# Mutating an antibody Fv against a Helicobacter periplasmic protein

The starting design was an antibody Fv that sat against helices and an adjoining loop of a periplasmic protein from Helicobacter.

Target sequence, possibly one domain of the protein: MCTGLLAESNPFESKSDKELIDMAGKVVPNQVPDYKMELYKRTKKMKPEQRKKFYEKVMASADKNTANMTMEDFGKRMEAIHAAMKARIAKMTRAQFKASGLFWDRGPHGPGCPCDHGPHGDHKPPHPHD

Starting design: VH: EVQLVQSGAEVKKPGESLKISCKGSGYGDDDPLTGWVRQMPGKGLEWMGIINFFNFMARYSPSFQGQVTISADKSISTAYLQWSSLKASDTAMYYCARISIEIVVIDVFQYWGQGTLVTVSS VL: QSVLTQPPSVSGAPGQRVTISCTGSSSLTRKSDDVHWYQQLPGTAPKLLIYGNKNRPSGVPDRFSGSKSGTSASLAITGLQSEDEADYYCQSEDYFLGLFVFGGGTKLTVL

The two are predicted to dock like this:
């Protein structure tokens, strides 16, 4: 029965801001869409500078939590997240998509994604400006 | 009607700084992703980077990382592209553009600015 | 920056069909990456022509169509008209790197 799952609250709704930040980069790929939507829900209430600081913490946490992954495992993770995002967005109405916040953070590379390197790159990810 | 209006053409000397602008209008409270694209004389389009007006995070093409600064002022719906020290090789047309969204919930990338010609010569 | 390869030029007579190819290297373009197409008329800004491999925005004639197979995409133009003479660019979103990459462009000449 799928009705209960569609009616359920976001599973990250009960997490503190610190918990959400600390889990960046560790969220299982199938849950990444709900994670991103909860980040949006919380941060859209913030003043712009507060929001910027929050996402900077998310980015730093994701970098730390993924730093020891091989490039192969990181690539597999990014592909799994991509598939999960596409599948979730495909089920949304246009109104739901606009309300979700996923339109600005639609890939595996949302806030905190450090990936400007492919399998052949050996450079550190670029540091965002502003 | 959604519009992107860029600042006017610039004639500069090597070593000078420059900040060009891209002002959006005609969309409600949307927080668009705005990108910058370079077109050198007689050449193709090159993606420089994007700025997210929601979280103010910029992301750069590797070729342009450290070469330019992309920023935004959400209060006036304006994105910026900035050089601290121009080179003759920066001579090009610069376009701003709204990034396409794969799923058509918001207008897909239909709007480009008119371009800003930057000429850098000794 | 990733490379998408397009032929430098193509040509066709009015009424004919032409295709413009867009091929990525395997390391920089994945099967799951979408391809978009832009038309740039002389002296103007680019205009979105095809998005998500095959979708036409409102106002784009149905004689423009797109397709993608693996790491290769194609823009087809049927019923060529003189106003189709322009530069055409493909663009992919390298989802792994979160970057946008343009092809080198194809000049279409209508004979």
């Amino acid at each position: 029965m799928c009705t209960g799952l569609l009616a359920e609250s976001n599973p990250f709704e009960s997490k503190s801001d610190k918990e959400l930040i600390d889990m960046a980069g560790k969220v299982v790929p199938n849950q990444v869409p709900d994670y991103k939507m909860e980040l949006y829900k919380r941060t859209k209430k913030m003043k712009p500078e507060q929001r910027k600081k929050f996402y900077e913490k998310v980015m730093a946490s994701a970098d730390k939590n993924t730093a020891n992954m091989t490039m192969e495992d990181f690539g597999k993770r990014m592909e799994a997240i991509h598939a999960a995002m596409k599948a979730r967005i495909a089920k949304m109405t246009r109104a739901q998509f606009k309300a979700s916040g996923l339109f600005w953070d639609r890939g595996p590379h949302g806030p905190g994604c450090p990936c400007d390197h492919g399998p052949h790159g050996d450079h550190k990810p670029p540091h965002p400006h502003d | 009607e959604v519009q992107l209006v860029q600042s006017g053409a610039e004639v500069k000397k090597p070593g000078e700084s420059l900040k060009i602008s891209c002002k959006g209008s005609g969309y409600g409270d949307d927080d668009p992703l705005t990108g910058w694209v370079r077109q050198m004389p007689g050449k193709g389009l090159e993606w420089m980077g994007i700025i997210n007006f929601f979280n103010f995070m910029a992301r750069y093409s590797p070729s342009f990382q450290g070469q330019v600064t992309i920023s935004a002022d959400k209060s006036i719906s304006t994105a910026y592209l900035q050089w601290s020290s121009l080179k003759a090789s920066d001579t090009a047309m610069y376009y701003c553009a709204r990034i396409s969204i794969e799923i058509v919930v918001i207008d897909v990338f239909q709007y480009w600015g008119q371009g800003t010609l930057v000429t850098v010569s000794s | 920056q990733s490379v998408l390869t397009q032929p430098p030029s193509v040509s066709g007579a009015p009424g004919q069909r032409v295709t413009i190819s867009c091929t990525g290297s395997s390391s920089l373009t994945r099967k799951s990456d979408d391809v978009h197409w832009y038309q740039q008329l002389p002296g103007t800004a680019p205009k979105l022509l095809i998005y998500g491999n095959k979708n036409r925005p409102s106002g784009v004639p149905d004689r423009f169509s797109g397709s993608k197979s693996g790491t290769s995409a194609s823009l087809a133009i049927t019923g060529l008209q003189s106003e189709d003479e322009a530069d055409y660019y493909c663009q992919s979103e390298d989802y792994f790197l979160g970057l946008f990459v343009f092809g080198g462009g194809t000049k279409l000449t209508v004979l």

All structures and binding effects described here were computed, and only experiments could confirm them. Numbering runs sequentially along each chain, and antibody residues are marked heavy or light.

In CDR-H2, heavy F54 lay among target Y40, T43, K44, R51, Y55 and W104, while its neighbours reached target P48, E56 and M59. Heavy L33 and heavy N52 also met target W104, and CDR-H3 touched target F103. CDR-L3 offered backbone hydrogen bonds to target H109, and the light chain formed salt bridges with target E79 and R106. Each trial made one mutation in the parent sequence, meaning the best design up to that point.

## 1. Light L97→Q

Light L97, in CDR-L3, hydrogen-bonded through its backbone to target H109. Glutamine was predicted to be harmless but no help, and was not kept. It had no steady contact, and the shifted pose lost light F96's bond to target H109. A new salt bridge from heavy R59 to target D116 may have compensated.

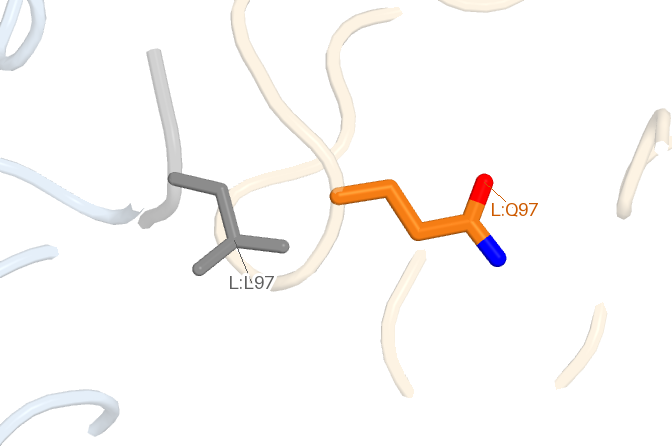
Light L97→Q, with the old binder overlaid on the new pose, the old side chain gray and the new orange; target residues, blue in close-ups, were too distant to draw. Dashes in these pictures mark polar contacts in a single prediction; the text follows the consensus of the predictions, so the two can differ.

## 2. Heavy F54→Y

Heavy F54 nestled against target Y40, T43, K44, R51, Y55 and W104, with a backbone hydrogen bond to R51. The tyrosine variant was superior by the score and became the parent sequence.

It preserved those contacts and added hydrogen bonds to target T43 and the backbone of target K44, so the hydroxyl probably found polar partners at little cost to ring packing. The pose also moved, bringing CDR-H3 against target K86 and I89 while two CDR-L3 bonds to target H109 disappeared.

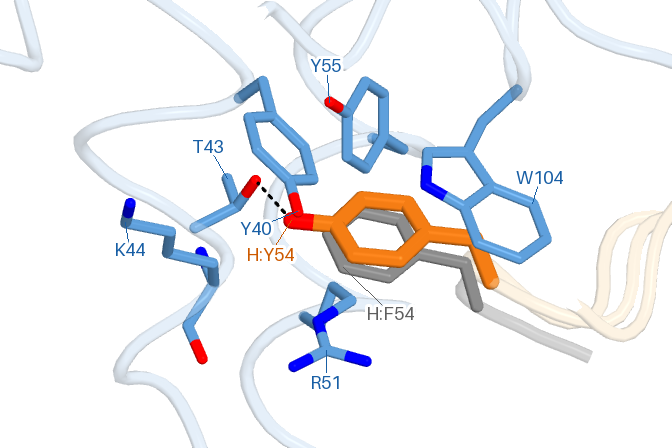
Heavy F54→Y among target Y40, T43, K44, R51, Y55 and W104.

## 3. Heavy L33→H

Heavy L33, in CDR-H1, no longer had a steady target contact in the parent sequence. Histidine was predicted to be helpful and was carried forward. It rested against target W104 and hydrogen-bonded to that residue's backbone, which suggested that this spot suited a polar group that leucine could not supply.

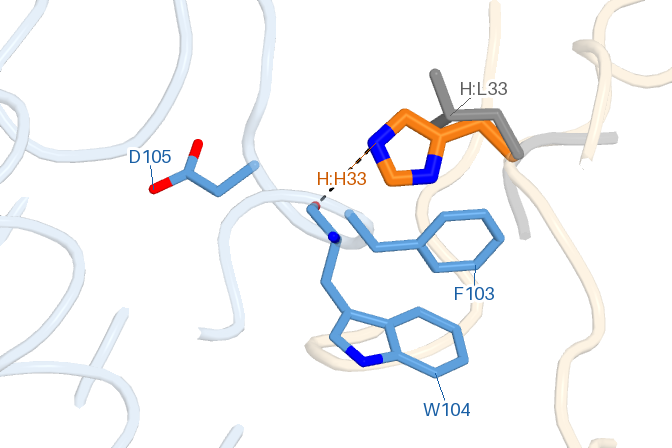
Heavy L33→H beside target F103, W104 and D105.

## 4. Light G98→Q

Light G98 made one of the CDR-L3 backbone hydrogen bonds to target H109. Glutamine was about level by the score and was set aside. It only grazed target F74, H109 and G110, and the pose shifted without the bond, which was apparently dispensable.

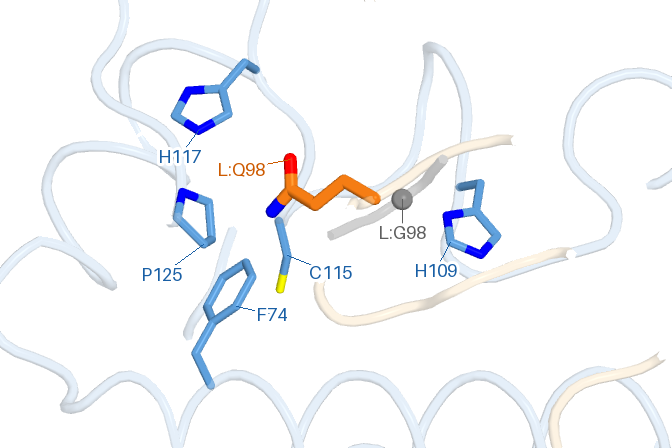
Light G98→Q with target F74, H109, C115, H117 and P125.

## 5. Heavy Y54→V

Heavy Y54 lay among six target residues and hydrogen-bonded to three of them, T43, K44 and R51. Valine was predicted to be very harmful, so tyrosine stayed. The complex could not be modelled reliably, leaving no contacts to inspect. A short, branched side chain presumably could not span the space the ring had occupied.

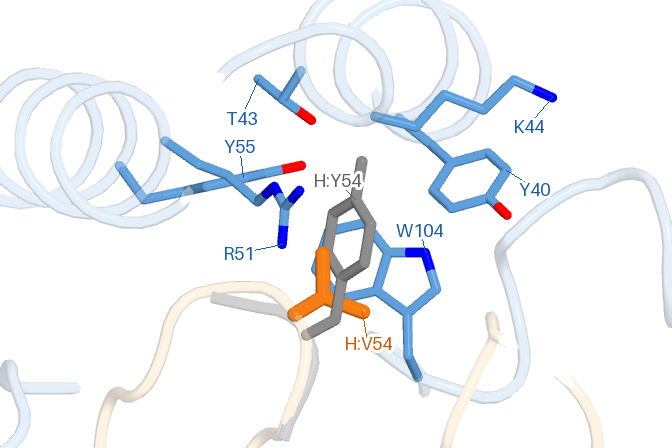
Heavy Y54→V with target Y40, T43, K44, R51, Y55 and W104.

## 6. Heavy N52→T

Heavy N52, in CDR-H2, hydrogen-bonded to the backbone of target W104. Threonine was inferior by the score and was dropped. It merely brushed W104, probably lacking the reach to make the bond. In the altered pose, heavy Y54 and heavy N55 also lost their packing against target Y55.

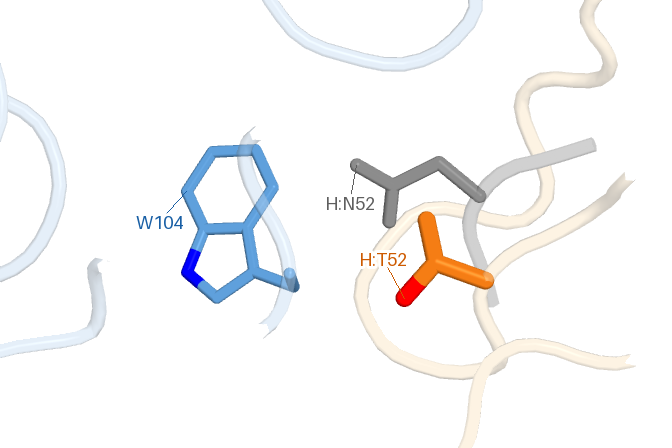
Heavy N52→T next to target W104.

## 7. Heavy V105→I

Heavy V105, in CDR-H3, leaned on target K86. Isoleucine was predicted to be neutral, and valine remained. The longer side chain also reached target I89 as the pose adjusted, but that extra packing seemed to count for little.

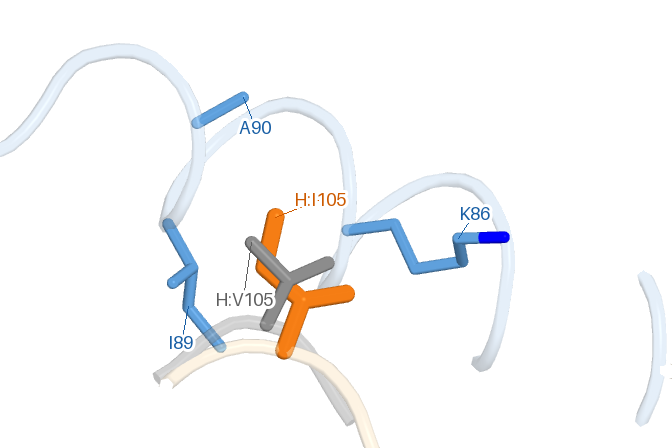
Heavy V105→I near target K86, I89 and A90.

## 8. Heavy R59→Y

Heavy R59, in CDR-H2, had only glancing contact with target H109 and C115. Tyrosine was neither superior nor inferior by the score, so the parent sequence stood. The ring settled against target H109. With the change in pose, heavy D107 gained a hydrogen bond to the backbone of target G107 and light Y95 lost its bond to target H109, perhaps an even trade.

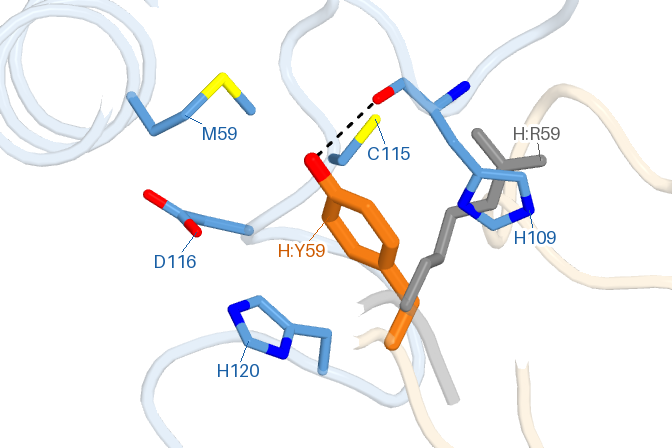
Heavy R59→Y with target M59, H109, C115, D116 and H120.

## 9. Heavy E102→D

Heavy E102, in CDR-H3, just reached target R94. Shortening it to aspartate was predicted to be harmless, with no gain to carry forward. The pose shifted, and aspartate both packed against R94 and formed a salt bridge with it. The contacts did not explain why this brought no benefit.

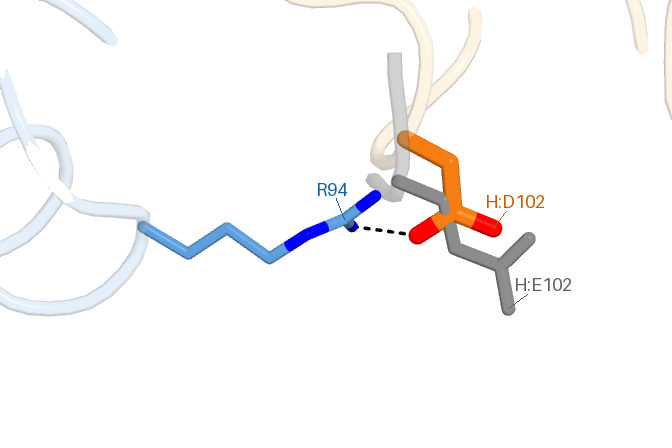
Heavy E102→D beside target R94.

## 10. Light G98→L

Light G98 still held its backbone bond to target H109. Leucine roughly tied with it by the score and was not adopted. In a shifted pose, it replaced the bond with packing against target F74, M78, P108 and H109. Since glycine, glutamine and leucine fared alike, the position appeared permissive.

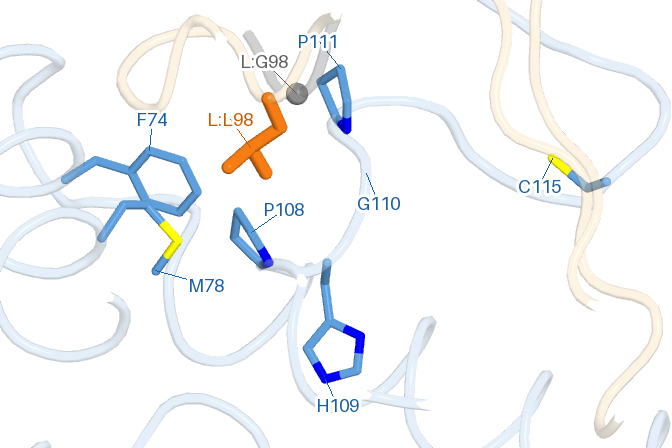
Light G98→L with target residues including F74, M78, P108 and H109.

## 11. Heavy Y54→G

This mutation removed the side chain that lay against target Y40, R51, Y55 and W104 and bonded to target T43 and K44. Glycine was far inferior by the score and was rejected. As with valine, no trustworthy pose emerged. The likeliest common cause was loss of the aromatic ring, which phenylalanine and tyrosine both provided.

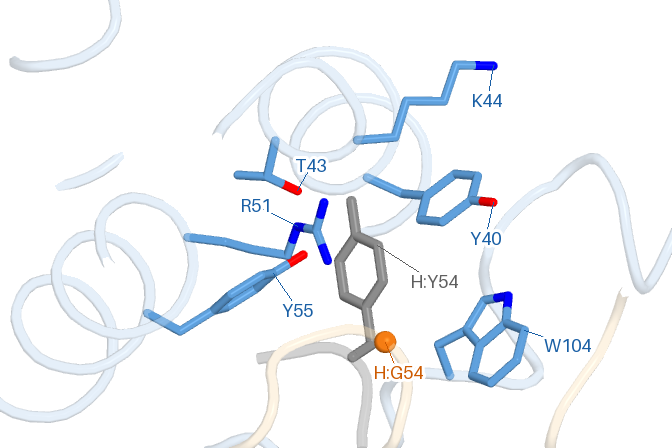
Heavy Y54→G with target Y40, T43, K44, R51, Y55 and W104.

## 12. Light Y95→N

Light Y95, in CDR-L3, lay across target M78, E79 and P108, with a backbone bond to target H109. Asparagine was predicted to make little difference and was not retained. It kept the bond but gave up the packing, while the repositioned heavy F56 met target K52. Either the ring contributed little or the new contact made up for it.

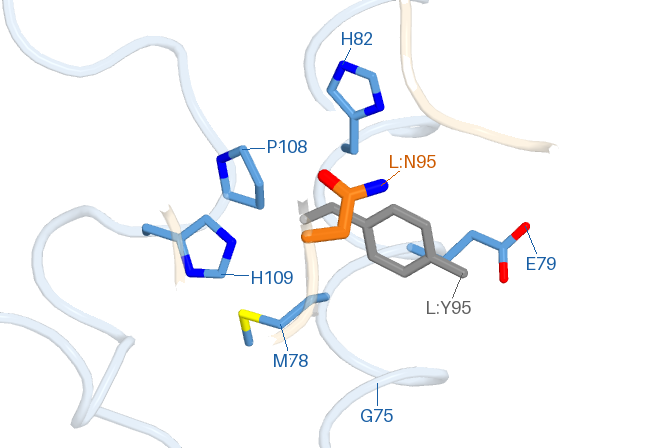
Light Y95→N near target G75, M78, E79, H82, P108 and H109.

## 13. Heavy F56→Y

Heavy F56, in CDR-H2, rested on target P48. Tyrosine was comparable by the score, and phenylalanine stayed. The ring still covered the proline, but its hydroxyl made no bond to the target, which may be why it added nothing. Elsewhere, light F96 picked up target F74 and light G98 lost its bond to target H109.

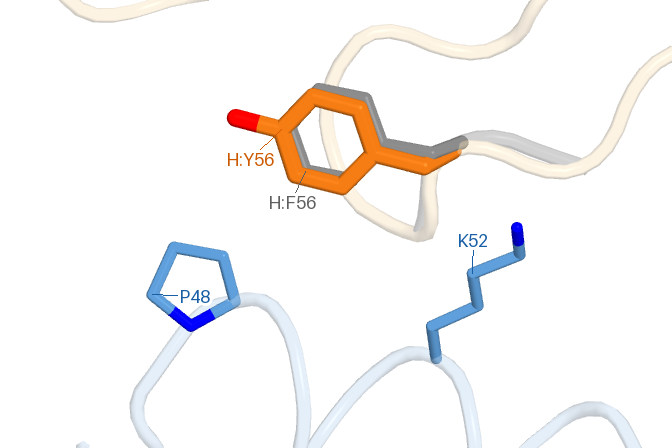
Heavy F56→Y beside target P48 and K52.

## 14. Heavy H33→N

Heavy H33 pressed against target W104 and hydrogen-bonded to its backbone. Asparagine was predicted to be helpful and entered the parent sequence.

Both contacts survived, and new backbone hydrogen bonds ran from heavy D31 to target W104 and from heavy V104 to target R106. The smaller amide may have kept the polar contact that leucine lacked while letting nearby loops settle closer than histidine allowed.

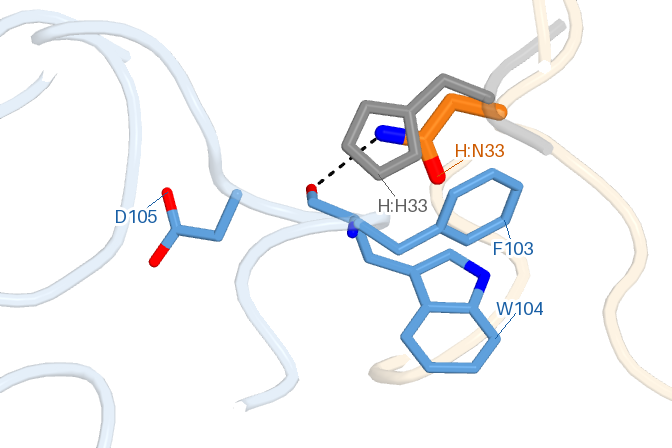
Heavy H33→N with target F103, W104 and D105.

## 15. Light E93→D

Light E93, in CDR-L3, had begun in a salt bridge with target R106 but now only skimmed target H109. Aspartate was predicted to be neither helpful nor harmful and was left out. It made no consistent target contact, and there had probably been little to lose.

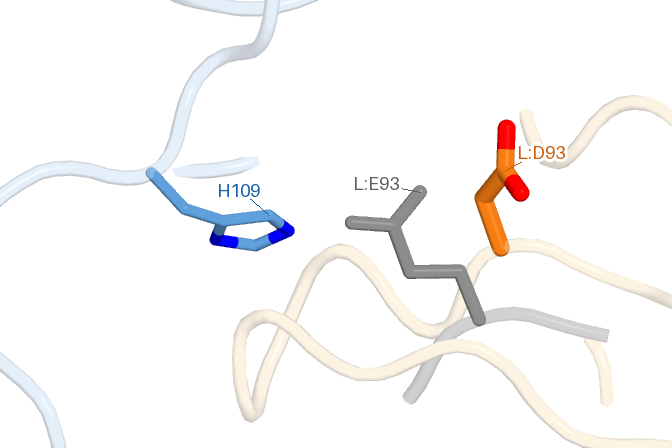
Light E93→D near target H109.

## 16. Heavy R59→T

Heavy R59 now lay at the fringe of target H109, D116 and H117. Threonine was about equal by the score, so arginine remained. Like tyrosine, it packed against target H109, suggesting that this contact mattered little.

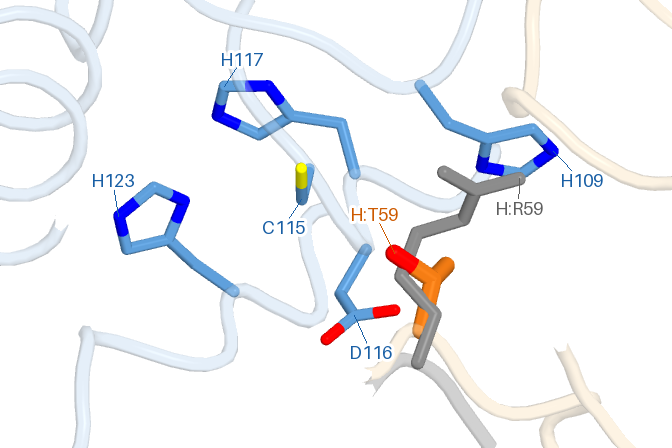
Heavy R59→T with target H109, C115, D116, H117 and H123.

## The final design

The best design came from trial 14 and carried heavy L33→N/F54→Y. It was far superior to the start by the score, although confidence in its predicted interface was only moderate.

Final sequence: VH: EVQLVQSGAEVKKPGESLKISCKGSGYGDDDPNTGWVRQMPGKGLEWMGIINFYNFMARYSPSFQGQVTISADKSISTAYLQWSSLKASDTAMYYCARISIEIVVIDVFQYWGQGTLVTVSS VL: QSVLTQPPSVSGAPGQRVTISCTGSSSLTRKSDDVHWYQQLPGTAPKLLIYGNKNRPSGVPDRFSGSKSGTSASLAITGLQSEDEADYYCQSEDYFLGLFVFGGGTKLTVL

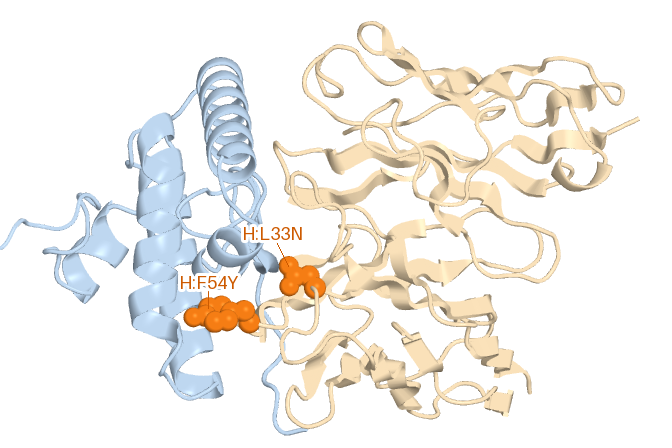
The whole final complex, with the target pale blue, the binder pale orange and the side chains of heavy L33→N/F54→Y as orange spheres.

## What this target wanted from a binder

The predictions favored an aromatic ring at heavy 54, among target Y40, T43, K44, R51, Y55 and W104. Tyrosine, with its added hydrogen bonds, was the best residue tried. They also favored polar side chains able to reach the backbone of target W104, with asparagine preferred at both heavy 33 and heavy 52.

Around this core, the final model placed hydrophobic CDR-H3 residues against target I89, F97 and F103, and paired heavy D30, heavy D107 and light D34 with target K98, R106 and K86, respectively. Those charge pairs were never tested by mutation.

Changes in CDR-L3 and at heavy 56, 59, 102 and 105 left predicted binding about the same, even when they added contacts. The changes to avoid, by these predictions, were a small side chain at heavy 54 and giving up the hydrogen bond from heavy 52.